Interviewer: The target is the SRCR domain of human lysyl oxidase homolog 3.

Target sequence: VRIRPAVGWGRRPLPVTEGLVEVRLPDGWSQVCDKGWSAHNSHVVCGMLGFPSEKRVNAAFYRLLAQRQQHSFGLHGVACVGTEAHLSLCSLEFYRANDTARCPGGGPAVVSCV

Starting minibinder: MKELSKEELKKFFEQKEHLLALAAESGGPPPDEVLRANDENFKKKFGLTDEELEENKEYWKKLNQ

A model of the two together, with the target as the first chain:
Amino acid sequence: VRIRPAVGWGRRPLPVTEGLVEVRLPDGWSQVCDKGWSAHNSHVVCGMLGFPSEKRVNAAFYRLLAQRQQHSFGLHGVACVGTEAHLSLCSLEFYRANDTARCPGGGPAVVSCV
Amino acid sequence: MKELSKEELKKFFEQKEHLLALAAESGGPPPDEVLRANDENFKKKFGLTDEELEENKEYWKKLNQ
Repeated sequence: VRIRPAVGWGRRPLPVTEGLVEVRLPDGWSQVCDKGWSAHNSHVVCGMLGFPSEKRVNAAFYRLLAQRQQHSFGLHGVACVGTEAHLSLCSLEFYRANDTARCPGGGPAVVSCV
Repeated sequence: MKELSKEELKKFFEQKEHLLALAAESGGPPPDEVLRANDENFKKKFGLTDEELEENKEYWKKLNQ
């Protein structure tokens, strides 16, 4: 998993701590549909990246930015309890190969890690 | 005994491969841990007991023999 900064032209300093959640799948990096996303999910993602915790992020702001970009969604329905060491341990769903990878009523999941 | 549809069982078994790939690509947990968590999450999603889950797995194996 990684965080992709959605704001700015890539002038963000490393390490990146806030941005879009991307997961590596066999066919490349994919974004996550954030319908039903919780702080528990954010905790798990931030923990995978080595951060102690997560903080609130303005998802509406990122959805506005995301309207200008192409998205390739690979996961949806992510429901972690918050104690999982890895996203693969959470309840989640994959998009089927022939699906239009849409996220109706939502957008790309974002996290802010501390 | 709660009996799952063939579509739900197909999805369950197909998801196992995708979960293992997700873990492998990210340096995640060993396969045994991933599959155990998938079983637990599946049980919670459908309200199954341990016995019901195993019965549905056996049913799926018979269908694919």

Designer: None of these binders has been made or tested, so every structure and binding outcome is a prediction.

Interviewer: The first variant changes Lys16 to Gln, Leu19 to Ala and Ser26 to Pro. In helix 1, Lys16 has no steady target contact and Leu19 rests on target Ser88, Leu92 and Phe94. Loop residue Ser26 hydrogen-bonds to the target's Val1 backbone. True or false: predicted binding is weaker than at the start.

Designer: False; it is predicted to be tighter, and this becomes the baseline. Ala19 keeps only target Phe94, Pro26 loses contact, and binder Glu25 now hydrogen-bonds to target Val1 and His86. A smaller residue at 19 may let the helix settle better.

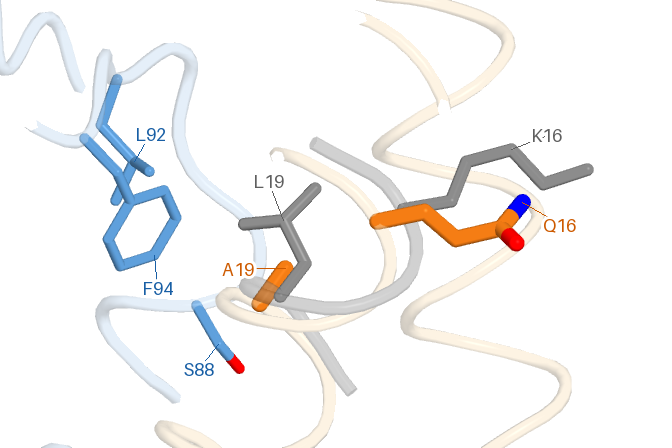
Leu19 to Ala and Lys16 to Gln, old side chains gray and new ones orange, with target Ser88, Leu92 and Phe94 in blue. In every panel, a dashed line is a polar contact in that particular model; only those that persist from model to model count as bonds in the text.

Interviewer: Next are Gln15 to Trp, Pro29 to His and Glu33 to Trp. Gln15 hydrogen-bonds to the target backbone at Leu92 and Phe94, Pro29 lies against target His86 and Leu89, and Glu33 meets that same leucine. Better or worse than the baseline?

Designer: Far worse in the prediction, with no reliable bound arrangement. Tryptophan may be too bulky to replace glutamine against the backbone, though any of the substitutions could be responsible.

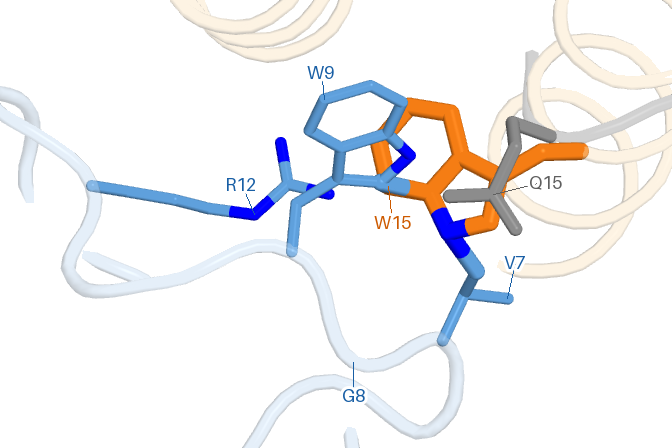
Gln15 to Trp, with the old binder overlaid on the new pose and target Val7, Gly8, Trp9 and Arg12 drawn.

Interviewer: Would Glu7 to Tyr, Gln15 to Thr and Lys45 to His improve our hit? Gln15 has those backbone bonds, while Glu7 and Lys45 form salt bridges with target Arg96 and Glu93, respectively.

Designer: No, a predicted setback. Tyr7 touches target Ala97, His45 loses contact, and Thr15 meets target Leu92 and Phe94 without hydrogen bonding. The lost polar interactions probably outweigh the new packing.

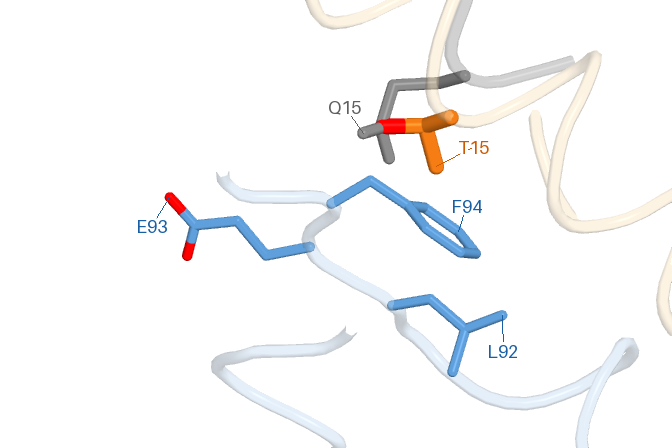
Gln15 to Thr beside target Leu92, Glu93 and Phe94.

Interviewer: Consider Gln15 to Asn, with Asn38 to Gln and Asn41 to His in helix 2. Gln15 bonds as before, Asn38 has no steady partner, and Asn41 bonds to the target's Cys90 backbone and touches its Ser91. True or false: predicted binding weakens.

Designer: False; it is computed to strengthen, giving a new baseline. Asn15 keeps the backbone bonds with a shorter amide, Gln38 grazes target Leu92, and His41 hydrogen-bonds to target Ser91 and Glu93. Binder Lys11 also gains a bond to the target's Phe94 backbone. Together they may fit this loop more closely.

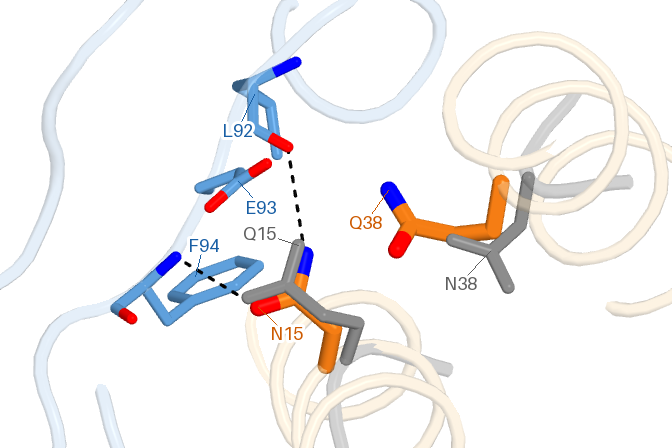
Gln15 to Asn and Asn38 to Gln with target Leu92, Glu93 and Phe94.

Interviewer: In helix 1, take Lys11 to Leu, Leu22 to Met and Ala23 to Thr. Lys11 has that backbone bond, Leu22 sits against target Val23, Ser88 and Phe94, and Ala23 brushes target His86 and Ser88. Better or worse?

Designer: Predicted to be much worse. Met22 adds target Leu25, but Leu11 and Thr23 make only glancing contact. Hydrogen bonds disappear from binder position 11, from binder Asn15 to target Leu92, and from binder Glu25 to target His86. Extra hydrophobic contact apparently cannot replace them.

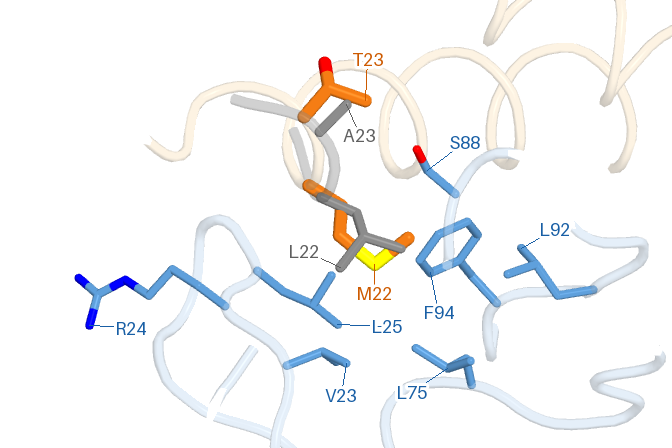
Leu22 to Met and Ala23 to Thr among target residues including Val23, Leu25, Ser88 and Phe94.

Interviewer: Would Lys10 to Glu, Glu17 to Ala and His18 to Met be an improvement? Of these, only His18 steadily touches the target, at Pro26 and Phe94.

Designer: No, the prediction is a lateral change, so the baseline stays. Met18 adds target Leu25, and Glu10 forms a salt bridge with target Arg96. The contacts don't explain why nothing is gained.

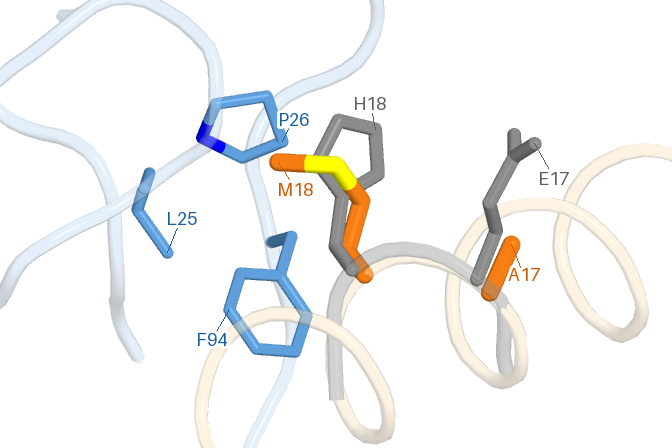
His18 to Met and Glu17 to Ala with target Leu25, Pro26 and Phe94.

Interviewer: Now Leu22 to Ser, Glu25 to Gly and His41 to Thr. Leu22 covers target Val23, Ser88 and Phe94; Glu25 bonds to target Val1 and His86, and His41 to target Ser91 and Glu93. True or false: this variant is predicted to bind less tightly.

Designer: True, by a wide predicted margin, and it finds no convincing placement. Shrinking these side chains probably strips away both packing and hydrogen bonds, while glycine may loosen the loop.

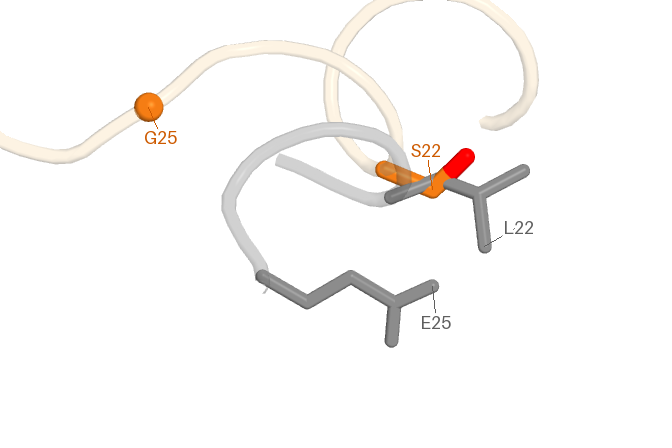
Leu22 to Ser and Glu25 to Gly, with the old binder superimposed on the new pose.

Interviewer: What about Gln16 to Arg, His18 to Ile and Leu35 to Phe? His18 meets target Pro26 and Phe94; the others lack steady contacts. Better or worse?

Designer: Worse, as modelled. Ile18 retains only target Phe94, whose backbone loses its bonds to binder Lys11 and Asn15. Isoleucine, branched near the backbone, may sit awkwardly here, though its effect isn't isolated.

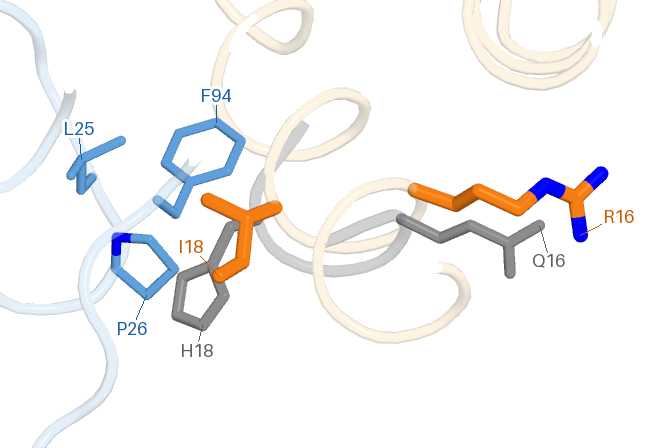
His18 to Ile and Gln16 to Arg with target Leu25, Pro26 and Phe94.

Interviewer: Suppose Lys10 to Glu and His18 to Met come with Phe13 to Tyr. Again, only His18 starts in steady contact. Would that improve our hit?

Designer: Yes, a slight predicted improvement, and it becomes the baseline. Met18 spans target Leu25, Pro26 and Phe94, a patch that plausibly suits a flexible nonpolar chain. Glu10 only skims target Arg96, and Tyr13 has no steady partner. Since the earlier Met18 variant comes out level, methionine alone cannot take the credit.

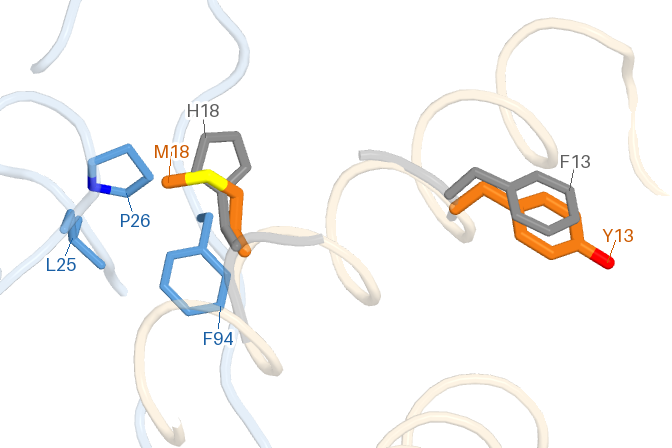
His18 to Met and Phe13 to Tyr with target Leu25, Pro26 and Phe94.

Interviewer: Take Pro29 to Gln in the loop and Ala37 to His in helix 2. Both old residues lean on target Leu89, and Pro29 also on target His86. True or false: predicted binding drops.

Designer: True, the predicted drop is large. The replacements keep those partners, but binder Leu22 loses target Leu25 and Phe94, and binder Glu25 loses its bond to target His86. Added bulk, or the loss of proline's rigidity, may shift the binder.

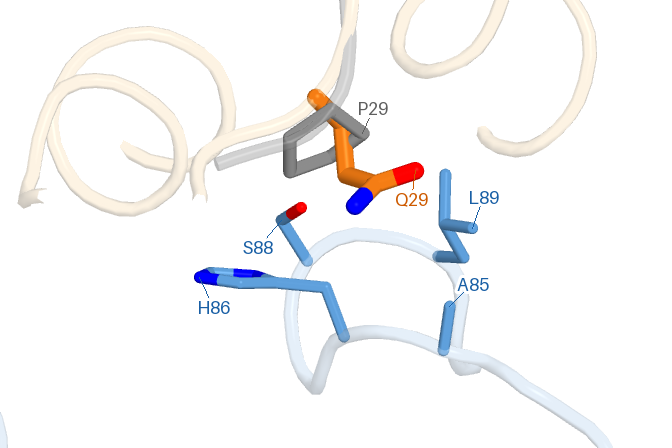
Pro29 to Gln near target Ala85, His86, Ser88 and Leu89.

Interviewer: Then Asn15 to Tyr, Met18 to Ile and Ala23 to Leu. Asn15 bonds to the target backbone, Met18 covers that nonpolar patch, and Ala23 grazes target His86 and Ser88. Better or worse?

Designer: Far worse by prediction, with no trustworthy pose. As with tryptophan, a large ring at 15 may disrupt the backbone bonding, but the other substitutions could contribute.

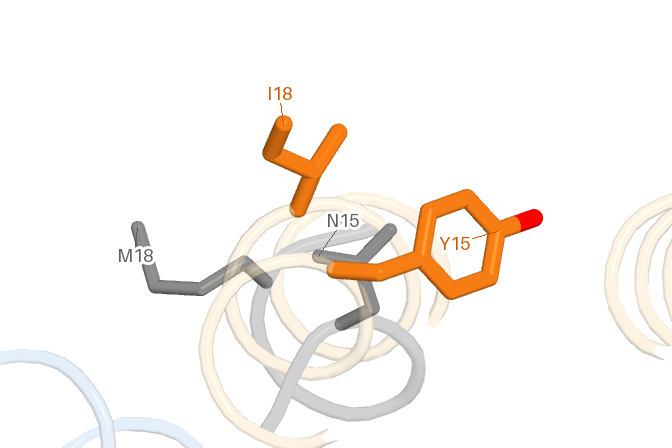
Met18 to Ile and Asn15 to Tyr, with the old binder laid over the new pose.

Interviewer: Would reverting Ala19 to Leu, Gln38 to Asn and His41 to Asn improve things? Ala19 touches target Phe94, Gln38 brushes target Leu92, and His41 bonds to target Ser91 and Glu93.

Designer: No, a computed setback. Leu19 regains target Ser88 and Leu92, Asn38 loses contact, and Asn41 bonds to the target's Cys90 backbone. Binder Lys11 and Asn15 lose their bonds to target Phe94 and Leu92, respectively, perhaps because leucine holds helix 1 away.

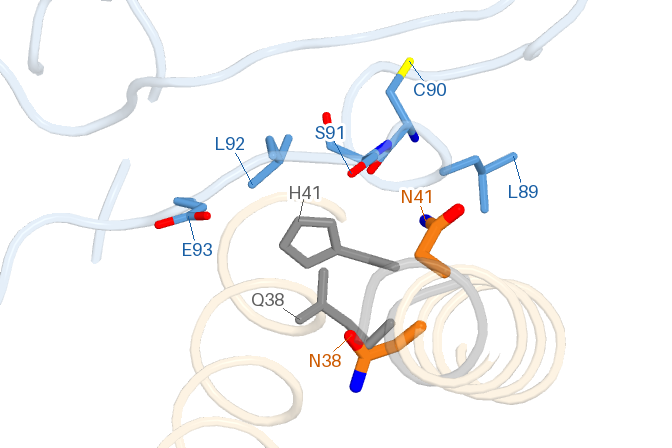
His41 to Asn and Gln38 to Asn along target Leu89 through Glu93.

Interviewer: Consider Lys11 to Trp, Ala21 to Val and Ala23 to Tyr. Lys11 engages target Phe94 and Arg96, Ala21 rests on target Pro26, and Ala23 skims target His86 and Ser88. True or false: expected binding is weaker.

Designer: True, it is expected to be far weaker, and no dependable complex emerges. Helix 1 may lack room for so much bulk.

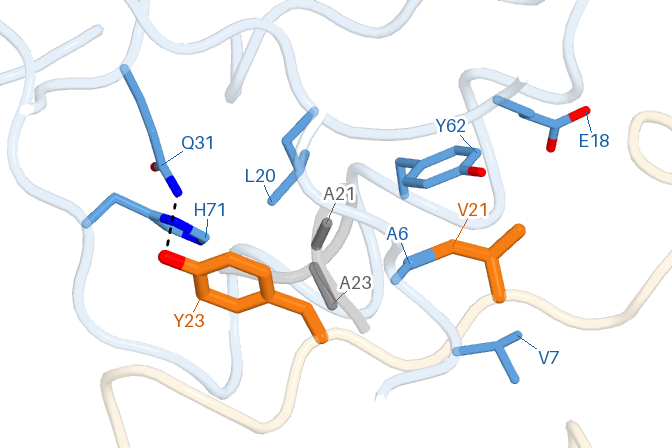
Ala23 to Tyr and Ala21 to Val, with the old binder overlaid on the new pose and target residues including Val7, Leu20 and Tyr62.

Interviewer: How about Phe42 to Leu in helix 2 and Lys62 to Arg in helix 3? Neither has a steady target contact. Better or worse?

Designer: Slightly better in the prediction, so both carry forward. Neither new residue engages the target, and binder Lys45 loses some packing against target Glu93. The contacts don't account for the gain.

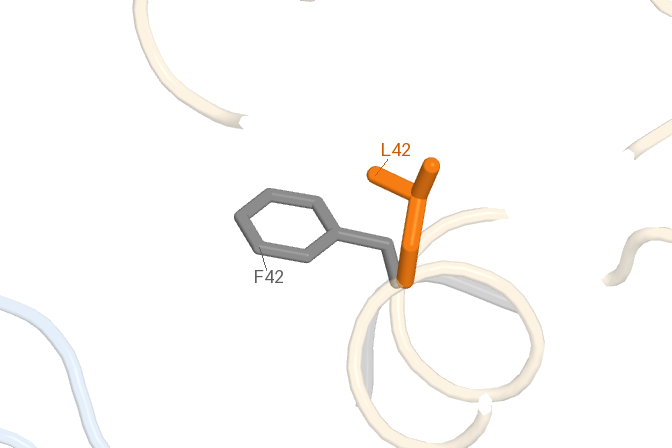
Phe42 to Leu in the binder.

Interviewer: Would Asp32 to Glu, His41 to Asn and Tyr59 to Arg improve our hit? Only His41 has steady partners, target Ser91 and Glu93.

Designer: No, predicted binding is about level, and the baseline stays. Asn41 bonds to the target's Cys90 backbone and touches its Ser91, while Glu32 and Arg59 stay off the interface. Binder Glu10 and Lys11 lose contacts, yet the result suggests histidine at 41 is replaceable.

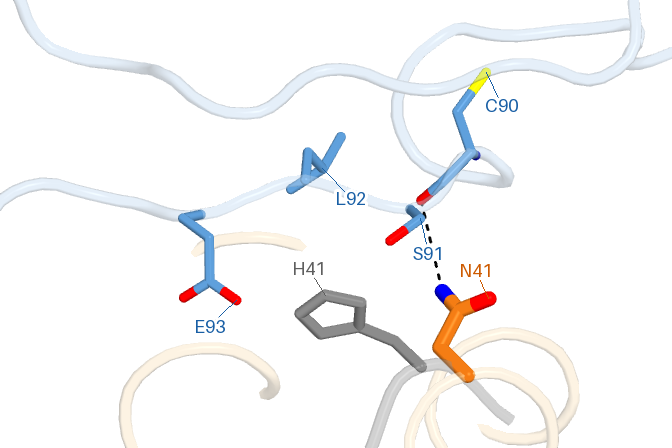
His41 to Asn with target Cys90, Ser91, Leu92 and Glu93.

Interviewer: Now combine His41 to Asn with Met18 to His and Ala19 to Leu. His41 has the same partners, Met18 covers target Leu25, Pro26 and Phe94, and Ala19 shares that phenylalanine. True or false: modelled binding weakens.

Designer: True, it is modelled as weaker. His18 keeps only target Phe94, Leu19 adds target Ser88 and Leu92, and Asn41 bonds to the target's Leu89 backbone. Since Asn41 is tolerated in the previous variant, positions 18 and 19 are the likelier causes.

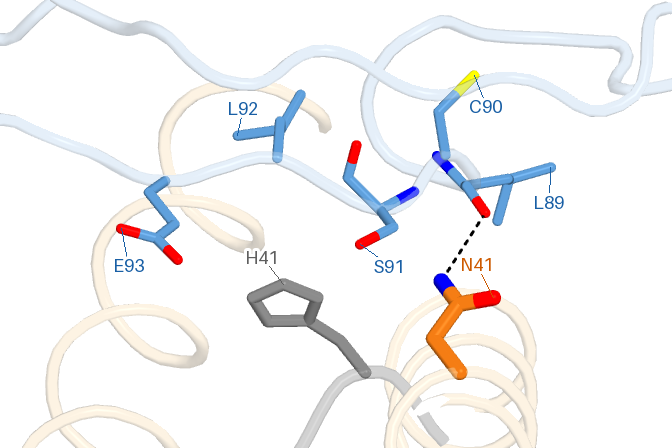
His41 to Asn beside target Leu89 through Glu93.

Interviewer: Take Met1 to Leu and Pro30 to Ser in loops, and Glu55 to Ala in helix 3. None steadily touches the target. Better or worse?

Designer: Predicted to be better, making this the baseline. The new residues also lack steady contacts. Binder Glu7 gains a salt bridge with target Arg96, while binder Lys11 loses its bond to target Phe94. The benefit may be indirect, but its source is unclear.

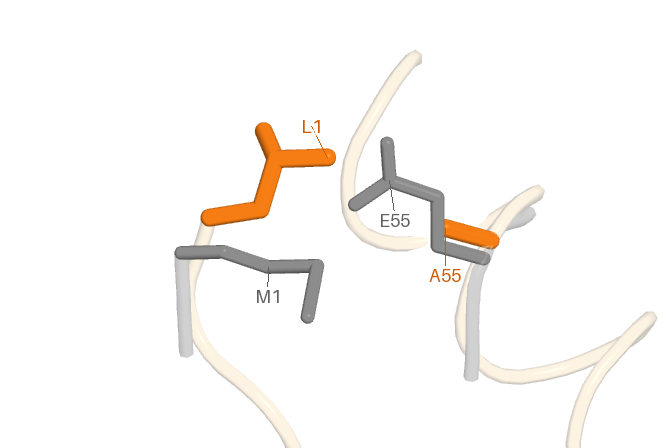
Met1 to Leu and Glu55 to Ala in the binder.

Interviewer: Would Leu22 to Asn, Ala37 to Val and His41 to Tyr be an improvement? Leu22 lies against target Val23, Ser88 and Phe94, Ala37 meets target Leu89, and His41 bonds to target Ser91 and Glu93.

Designer: No, a large predicted setback. Asn22 bonds to the target's Arg24 backbone but leaves its Val23 and Ser88. Val37 keeps target Leu89, and Tyr41 trades target Glu93 for backbone bonds at target Leu89 and Ser91. Placing a polar amide in a largely nonpolar site is one plausible cost.

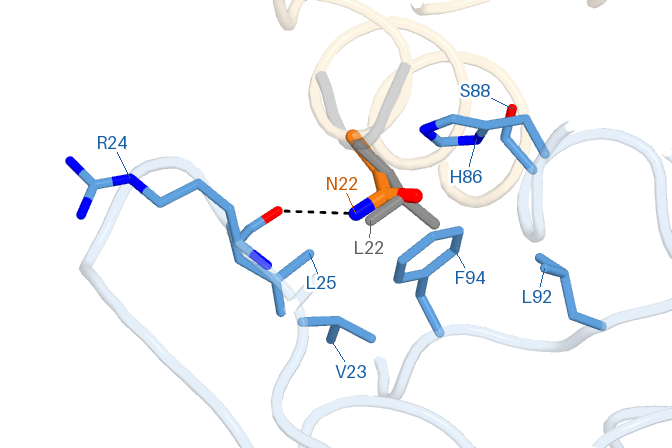
Leu22 to Asn among target residues including Val23, Arg24, Ser88 and Phe94.

Interviewer: Which design is best overall?

Designer: The baseline that gains Leu1, Ser30 and Ala55. It is predicted to bind far better than the start, with a confidently modelled interface.

Final sequence: LKELSKEELEKFYENQEMALALAAEPGGPSPDEVLRAQDEHLKKKFGLTDEELEANKEYWKRLNQ

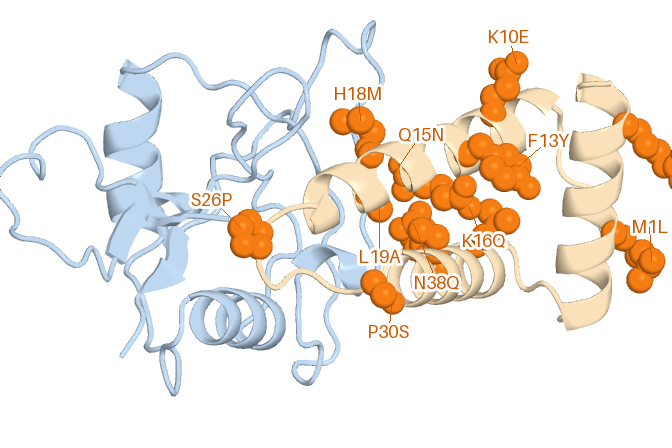
The whole final complex, target pale blue and binder pale orange, with side chains that differ from the start as orange spheres.

Interviewer: What does this target want from a binder?

Designer: The predictions favor nonpolar packing around target Phe94, with a flexible methionine at binder position 18, a small alanine at 19 and leucine at 22. Compact residues border it: binder Ala21 against target Pro26, and binder Pro29 and Ala37 against target Leu89.

They also favor an amide at binder position 15, asparagine in the best design, bonding to the target's Leu92 and Phe94 backbone. Binder Glu25 bonds to target Val1 and His86, and binder His41 to target Ser91 and Glu93, though asparagine seems acceptable at 41. Opposite charges pair binder Glu7 and Glu14 with target Arg96, and binder Lys11 and Lys45 with target Glu93.

The predictions disfavor variants with large rings at 15, isoleucine at 18, leucine at 19, small polar residues at 22, nonpolar replacements at 11, or added bulk at 23, 29 and 37. Because the substitutions come in groups, each of these preferences is an inference.